Substitutions in a nanobody directed at a Kouleothrix copper-binding protein

Target, the copper-binding protein or one domain of it: METEQLLVPEISCNHCVRAISDAVNALPGVQLVTVDLAGKTVRVAHDRRTDLAAIMGAINEAGYEEIAVLT

Starting nanobody, numbered sequentially along the chain: QVQLQESGGGLVQAGDSLRLSCTTSGSTFSDYTFGWFRQAPGEEREFGASIFLGGLTRYADSVKGRFTISRDNAKNTVYLQMNSLKAEDTAVYYCAAVLLLLTRRPESYVYWGQGTQVTVSS

The predicted pose of the binder on its target:
């Protein structure tokens, strides 16, 4: 079980929260997605069926072109 | 510190293929997003392709299906395979790098190579 923390500066409303949550939850092995609108962050708990690259790809495909990995 | 050196540019005919290389030195290669940008005379730098963590790739619509970006972590090298080249692909091609960030915006990239000229004659 791994957890990713991402900054997505383009998050601006609850529609963004829903779109990102839906896109990431569609990936295999995603256990929990938390989108923080005020902080513009996405936290993802996942297993080995997906990885950081796939998660970032899903968010990008949903229309978010800038994504930073937080450590 | 990351230093980037492009190579492989040249003069080719429309329809030809060309492979660019970008060799890196310095910091940890695997944590960087690498991008290829291009600039024709009098134009702004234009996003071409990027590759980041785990091999995820992104392409500009103008090159999708013709260009392939890849990375060889053992050789600290990023490649751009350019197939079916067109005259409009003529430009200086730049390799660029940024740490832990997916972006197609040139202003967000921190390290840049010197560029390599690609000229496609019709």
């Amino acid at each position: 079980m791994e957890t990713e923390q991402l900054l997505v500066p383009e998050i601006s409303c609850n529609h963004c929260v829903r779109a990102i949550s839906d896109a990431v939850n569609a990936l295999p092995g995603v256990q929990l997605v938390t989108v923080d609108l005020a902080g513009k962050t996405v936290r993802v708990a996942h297993d080995r069926r997906t990885d950081l690259a796939a998660i970032m790809g899903a968010i990008n495909e949903a229309g978010y072109e800038e994504i930073a990995v937080l450590t | 510190q990351v230093q980037l050196q492009e190579s492989g540019g040249g003069l080719v005919q429309a329809g030809d293929s060309l492979r660019l290389s970008c060799t890196t030195s310095g910091s940890t290669f695997s944590d960087y997003t690498f991008g290829w940008f291009r600039q024709a005379p009098g134009e702004e730098r234009e996003f071409g392709a990027s590759i980041f963590l785990g091999g995820l790739t992104r392409y500009a619509d103008s090159v999708k299906g013709r260009f392939t970006i890849s990375r060889d972590n053992a050789k600290n090298t990023v490649y751009l395979q350019m197939n079916s080249l067109k005259a409009e692909d003529t430009a200086v091609y730049y390799c660029a790098a940024v740490l832990l960030l997916l972006t197609r915006r040139p202003e967000s990239y921190v390290y840049w190579g010197q560029g390599t000229q690609v000229t496609v004659s019709s």

All structures and binding outcomes below were computed, and none was measured.

1. For binding to the target, R58K/L102F was predicted to be beneficial. In CDR2, K58 kept the arginine's hydrogen bond to target N60 but no longer packed against it. In CDR3, F102 kept the backbone hydrogen bond to target I67 but lost the leucine's packing against target N60 and I67. Elsewhere, nanobody F52 gained contact with target V69, while nanobody L56 lost touch with target G57. These shifts did not clearly explain the gain, and neither substitution could be credited alone. This mutant became the template, the best design so far and the basis for further substitutions.

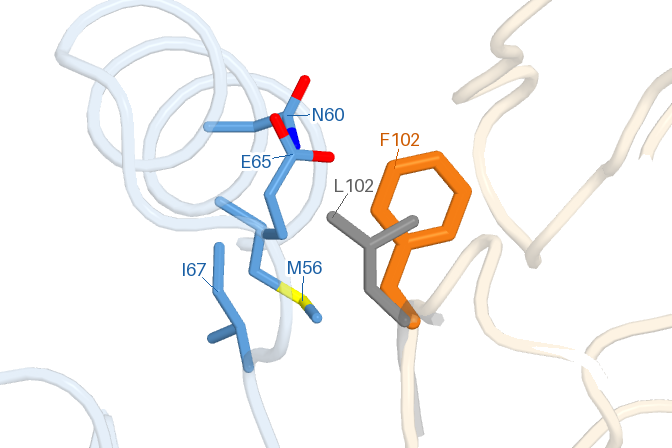
L102F beside target M56, N60, E65 and I67, with the old side chain gray, the new one orange and the target's residues blue. In every panel, a dashed line is a polar contact in that particular model; the description keeps to bonds found in a majority of the models.

2. L100P, in CDR3, was likely a major setback for binding. L100 had lain against V69 in a target strand and formed a backbone hydrogen bond with it. The mutant could not be placed reliably on the target. Proline lacks an amide hydrogen and restricts the backbone, so it probably suited this strand-like pairing poorly. The template was kept.

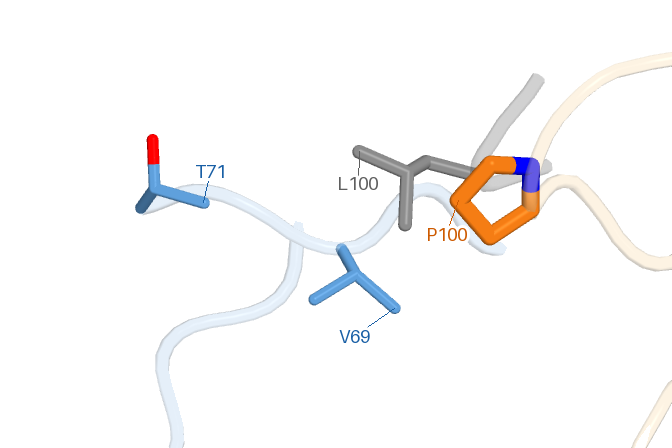
L100P with target V69 and T71.

3. Predicted affinity following L101Y/S108L turned out much lower. Both positions lie in CDR3, where L101 had rested against target E66, I67 and A68, and S108 had hydrogen-bonded to target E66. No dependable complex emerged. Tyrosine may have been too bulky, or the loss of the serine hydroxyl may have been costly. Neither substitution was carried forward.

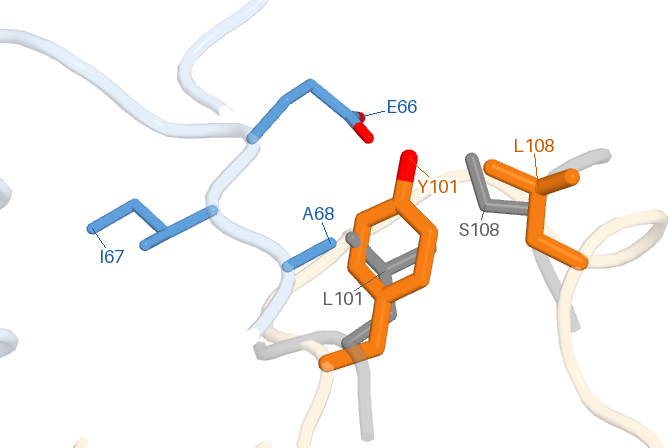
L101Y/S108L with target E66, I67 and A68.

4. Following T103V, the target was expected to be bound far worse than by the template. T103, in CDR3, had packed against target E66, and the mutant's binding position was uncertain. Valine has nearly the shape of threonine but carries a methyl in place of the hydroxyl, which suggested that a polar group mattered beside the acidic target loop. Threonine stayed.

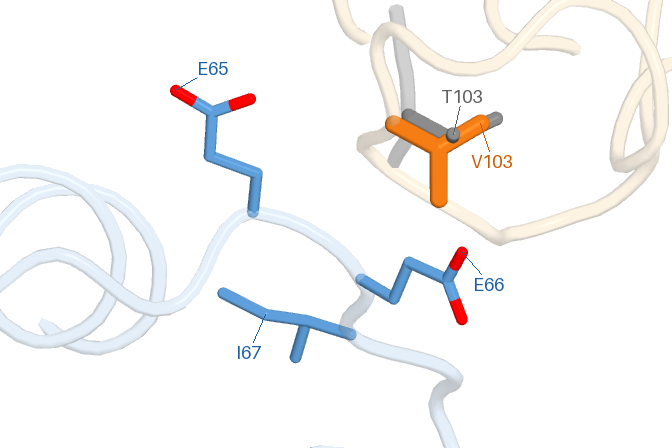
T103V with target E65, E66 and I67.

5. L100F/L101N was predicted to be strongly detrimental to binding. The two leucines had covered the target stretch from E66 to V69, and without them no convincing arrangement was found. A rigid ring at 100 or a polar amide at 101 could each have disturbed this largely hydrophobic fit, but their effects could not be separated. The template was unchanged.

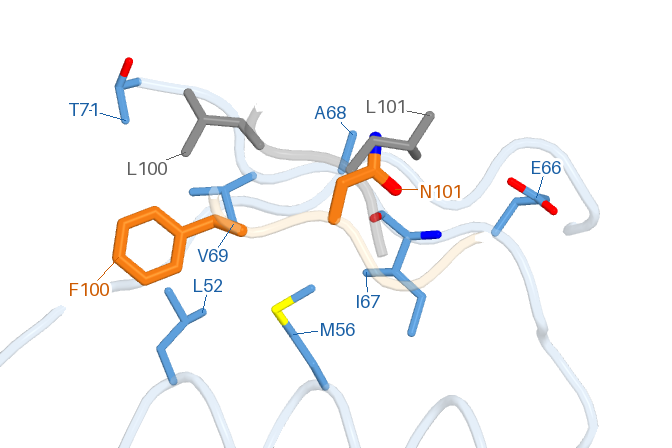
L100F/L101N with target M56, E66, I67, A68 and V69.

6. F102V was likely a severe setback for affinity. F102 had made a backbone hydrogen bond to target I67, whereas the mutant had no well-defined position. Valine can make the same bond in principle, so its smaller, beta-branched side chain may have supported the loop less well. Phenylalanine was retained.

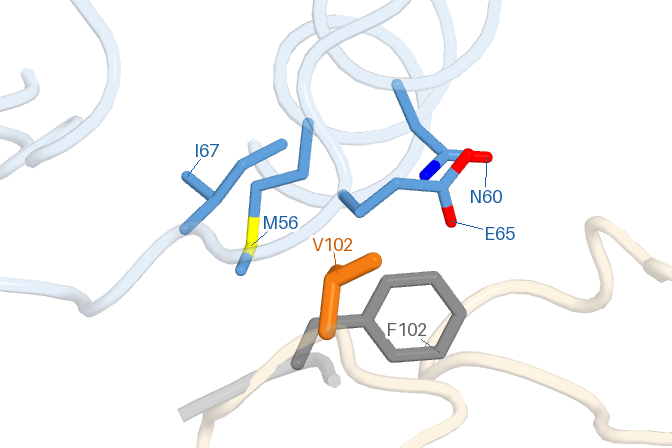
F102V with target M56, N60, E65 and I67.

7. Computed affinity following G54N fell sharply. G54, in CDR2, had only grazed A53 in the target helix, yet the mutant yielded no trustworthy complex. So light a contact did not explain the loss, although a polar amide may have been unwelcome beside this nonpolar part of the helix. The substitution was discarded.

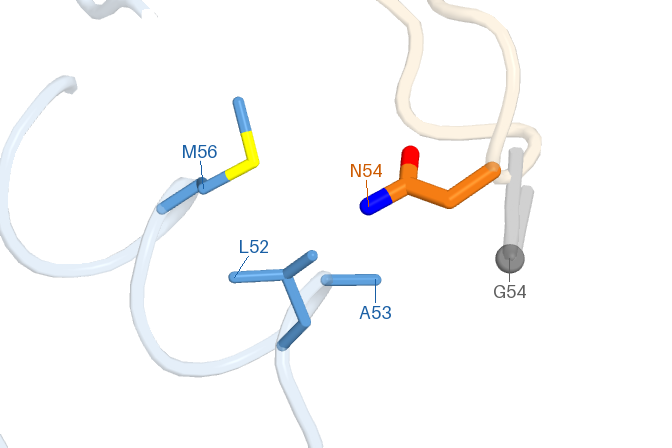
G54N with target L52, A53 and M56.

8. With L101A/F102K, the target was expected to be bound much more weakly than by the template. Alanine shortened the side chain that had met target E66, I67 and A68, and lysine put a charge at the position paired with target I67. The mutant could not be confidently positioned. Reduced hydrophobic surface was a plausible cause, though neither change could be singled out. Both were dropped.

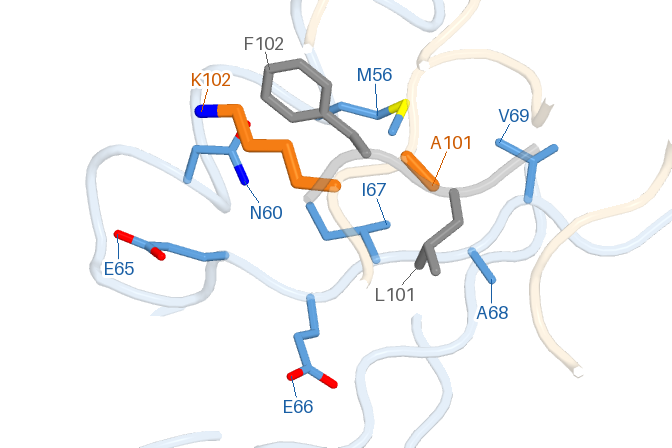
L101A/F102K with target M56, N60, E66, I67 and A68.

9. For binding to the target, L100G was predicted to be highly detrimental, and the modelled complex was unreliable. Glycine removed the side chain that had covered target V69 and made the backbone more flexible. Together with the proline result, this suggested that position 100 needed both hydrophobic bulk and a backbone suited to strand pairing. Leucine stayed.

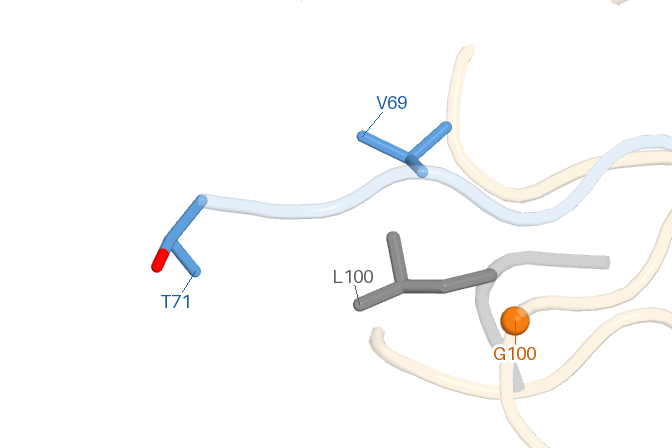
L100G with target V69 and T71.

10. L56I/F102W was likely a large setback for binding. Nanobody L56, in CDR2, had lain against target M56, while F102 had paired with the backbone of target I67. No credible binding arrangement remained. Both replacements were hydrophobic, so the altered branching at 56 or the larger ring at 102 may have fitted poorly. The template stood.

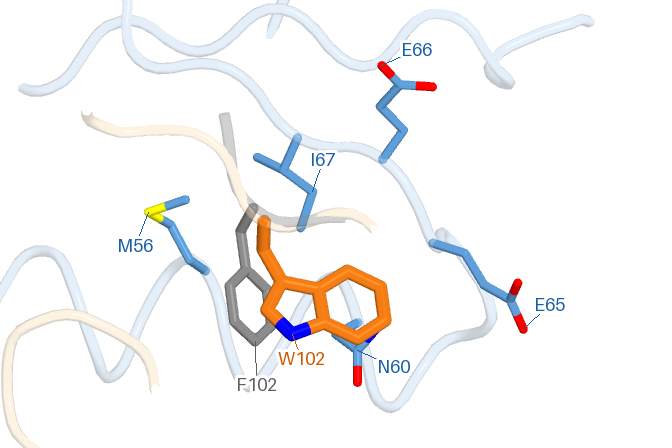
L56I/F102W with target M56, N60, E65 and I67.

11. Predicted affinity following L53V turned out lower. Nanobody L53, in CDR2, had just brushed target A53, and the shorter valine made no consistent contact with the target. The extra reach of leucine therefore appeared useful even at the rim of the interface, and it was kept.

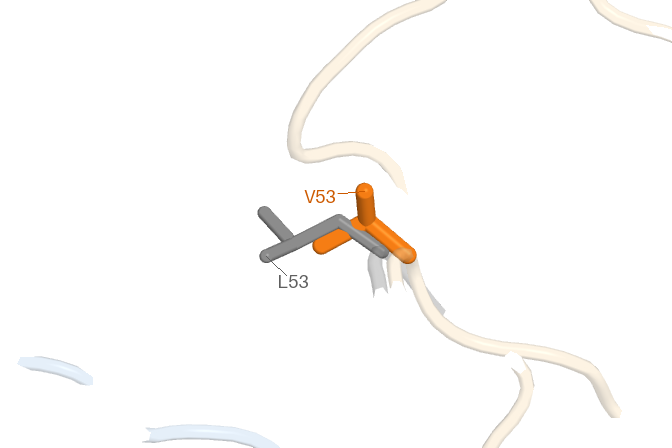
L53V, with no target residue near enough to be drawn.

12. Following F102Y, the target was expected to be bound far less well than by the template. The backbone bond to target I67 could no longer be assessed, because the mutant's placement was uncertain. Tyrosine adds only a hydroxyl, which may have been hard to accommodate near the target helix. With the valine result, this pointed to narrow limits on shape and polarity at 102. F102 remained.

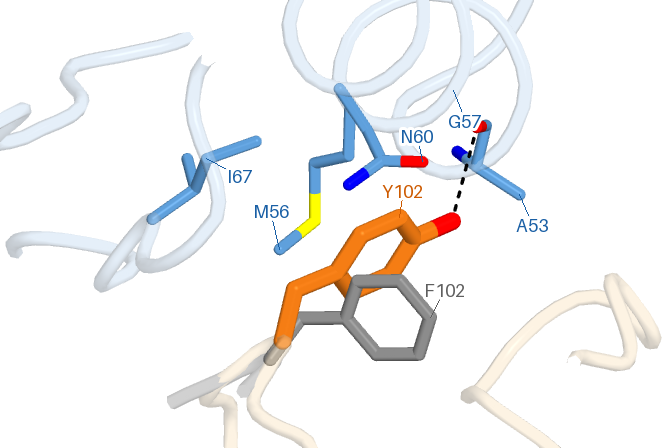
F102Y with target A53, M56, G57, N60 and I67.

13. S108R was predicted to be strongly beneficial for binding. Serine had offered target E66 a hydrogen bond, whereas arginine lay against that glutamate and formed a salt bridge with it. The long, positively charged side chain probably suited the acidic loop in both reach and charge. This mutant became the template.

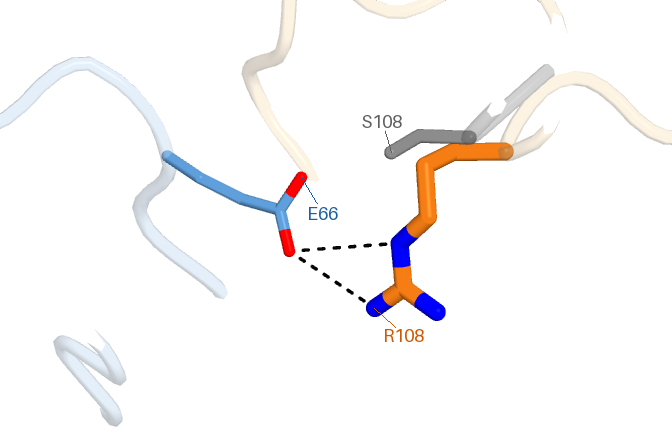
S108R with target E66.

14. F102V/R105I was likely a major setback for affinity. V102 kept the backbone bond to target I67 and touched target M56 and I67. In CDR3, I105 rested against target E66 but could not make the arginine's salt bridge. Nanobody F52 also lost contact with target V69, and nanobody L101 with target E66. The missing charge was a plausible cause, but F102V alone had already fared badly in the previous template, so R105I could not be assigned the loss. Neither was adopted.

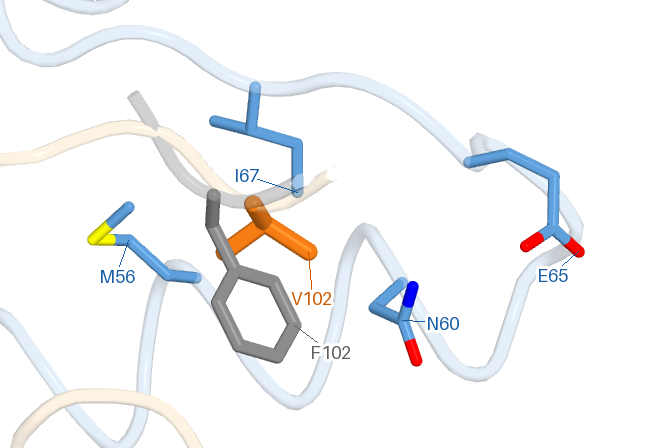
F102V with target M56, N60, E65 and I67.

15. Computed affinity following L56V/T103E turned out far lower. In this template, nanobody L56 contacted target M56, and T103 both lay against target E66 and hydrogen-bonded to it. The mutant gave no dependable complex. A glutamate at 103 would probably repel target E66, and valine might fall short of the methionine, but the two effects were not isolated. The template was retained.

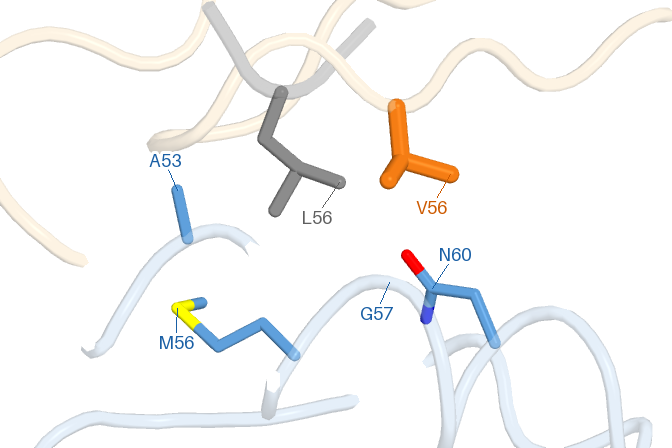
L56V/T103E with target A53, M56, G57 and N60.

16. After R108L, the target was expected to be bound much worse than by the template. The salt bridge and close packing with target E66 gave way to a glancing contact. Nanobody L101 also lost touch with that glutamate, and a new contact between nanobody L53 and target L52 did not compensate. Since arginine outperformed both serine and leucine, its charge probably mattered more than bulk alone. R108 stayed.

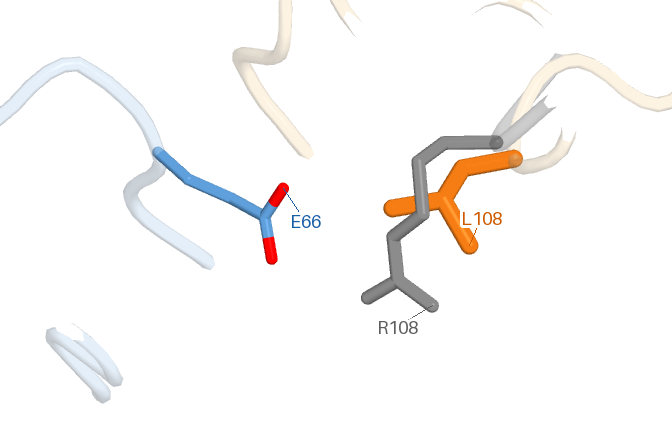
R108L with target E66.

17. For binding to the target, L101A was predicted to be very detrimental. Alanine still touched target A68 but no longer reached target E66. Nanobody F52 lost target M56 and V69, and nanobody L56 lost target M56. Meanwhile, nanobody L53 and F102 met target M56, with F102 also reaching target G57. This rearrangement suggested that the leucine helped seat the whole nanobody, and it was kept.

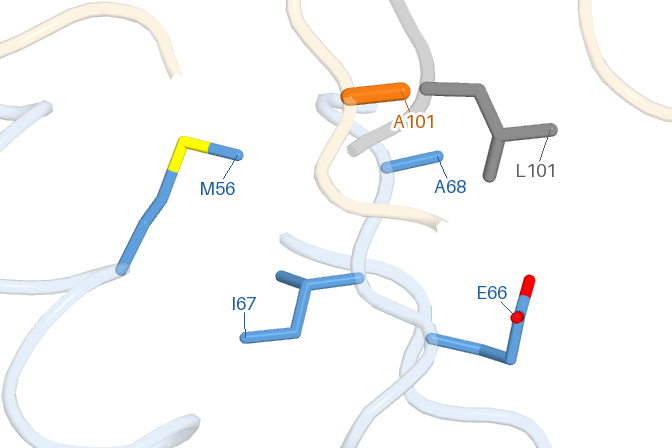
L101A with target M56, E66, I67 and A68.

18. K58N was likely a wash for binding. In the current template, K58 formed a salt bridge with target E65, whereas asparagine only skimmed target N60. That bridge apparently contributed little, perhaps because its attraction was offset by the cost of shedding water. With no gain to carry forward, lysine remained.

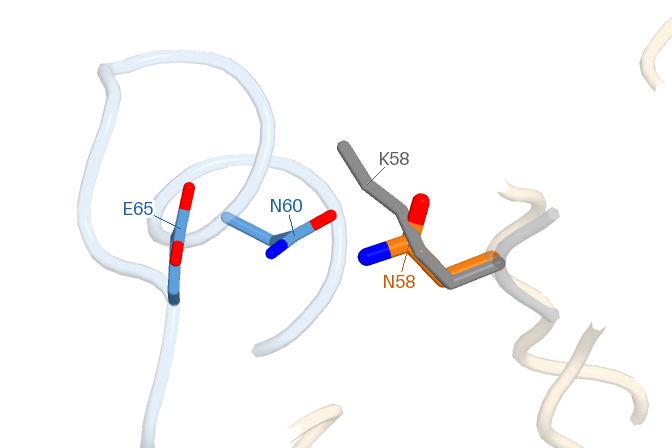
K58N with target N60 and E65.

19. Predicted affinity following G54I turned out higher. Like glycine, isoleucine only grazed target A53. However, neighbouring nanobody L53 now settled against target L52 and A53, and F102 gained contact with target N60, while L101 lost touch with target E66. The benefit was probably indirect, arising from better seating of CDR2 on the helix. Position 54 evidently could accept a side chain, and the contrast with asparagine suggested a nonpolar preference, although the two were tried in different templates. This mutant became the template.

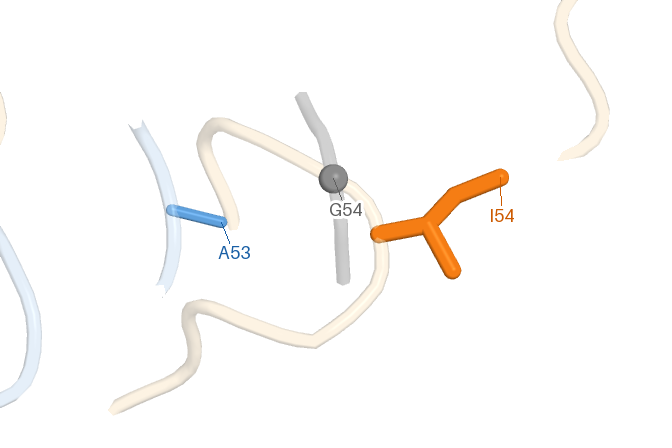
G54I with target A53.

The best design overall carried G54I/R58K/L102F/S108R. It was predicted to bind far better than the starting nanobody, and its interface was modelled with confidence.

Final sequence: QVQLQESGGGLVQAGDSLRLSCTTSGSTFSDYTFGWFRQAPGEEREFGASIFLIGLTKYADSVKGRFTISRDNAKNTVYLQMNSLKAEDTAVYYCAAVLLLFTRRPERYVYWGQGTQVTVSS

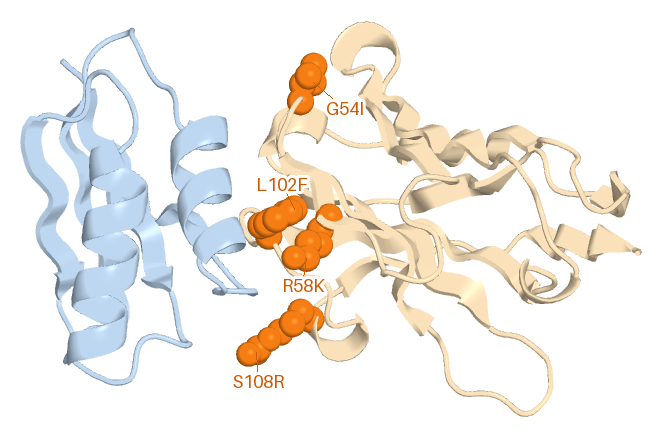
The whole final complex, with the target pale blue, the nanobody pale orange and the side chains that differ from the start shown as orange spheres.

Against this target, the predictions favor a CDR3 that pairs backbone to backbone with target I67 and V69, through nanobody positions 102 and 100. They favor leucine at 100 to cover target V69, leucine at 101 over target A68, and phenylalanine at 102 beside target N60. Proline or glycine at 100, alanine at 101, and valine or tyrosine at 102 are best avoided.

Around target E66, the predictions favor positive charge and hydrogen bonding. Arginine at nanobody position 108 has the clearest support. It is joined by threonine at 103 and by arginine at 105, which bridges target E10 and E66 in the final model but was never changed alone. Nonpolar replacements at 103 and 108 fared badly, and an acidic residue at 103 is probably unsuitable. The salt bridge from nanobody K58 to target E65 appears dispensable.

Along the target helix, the predictions favor hydrophobic CDR2 side chains. Nanobody F52 and L56 cover target M56, with F52 also reaching target V69, and nanobody L53 lies against target L52 and A53. Leucine is preferred to the shorter valine at 53, and isoleucine to glycine at 54, where asparagine is best avoided.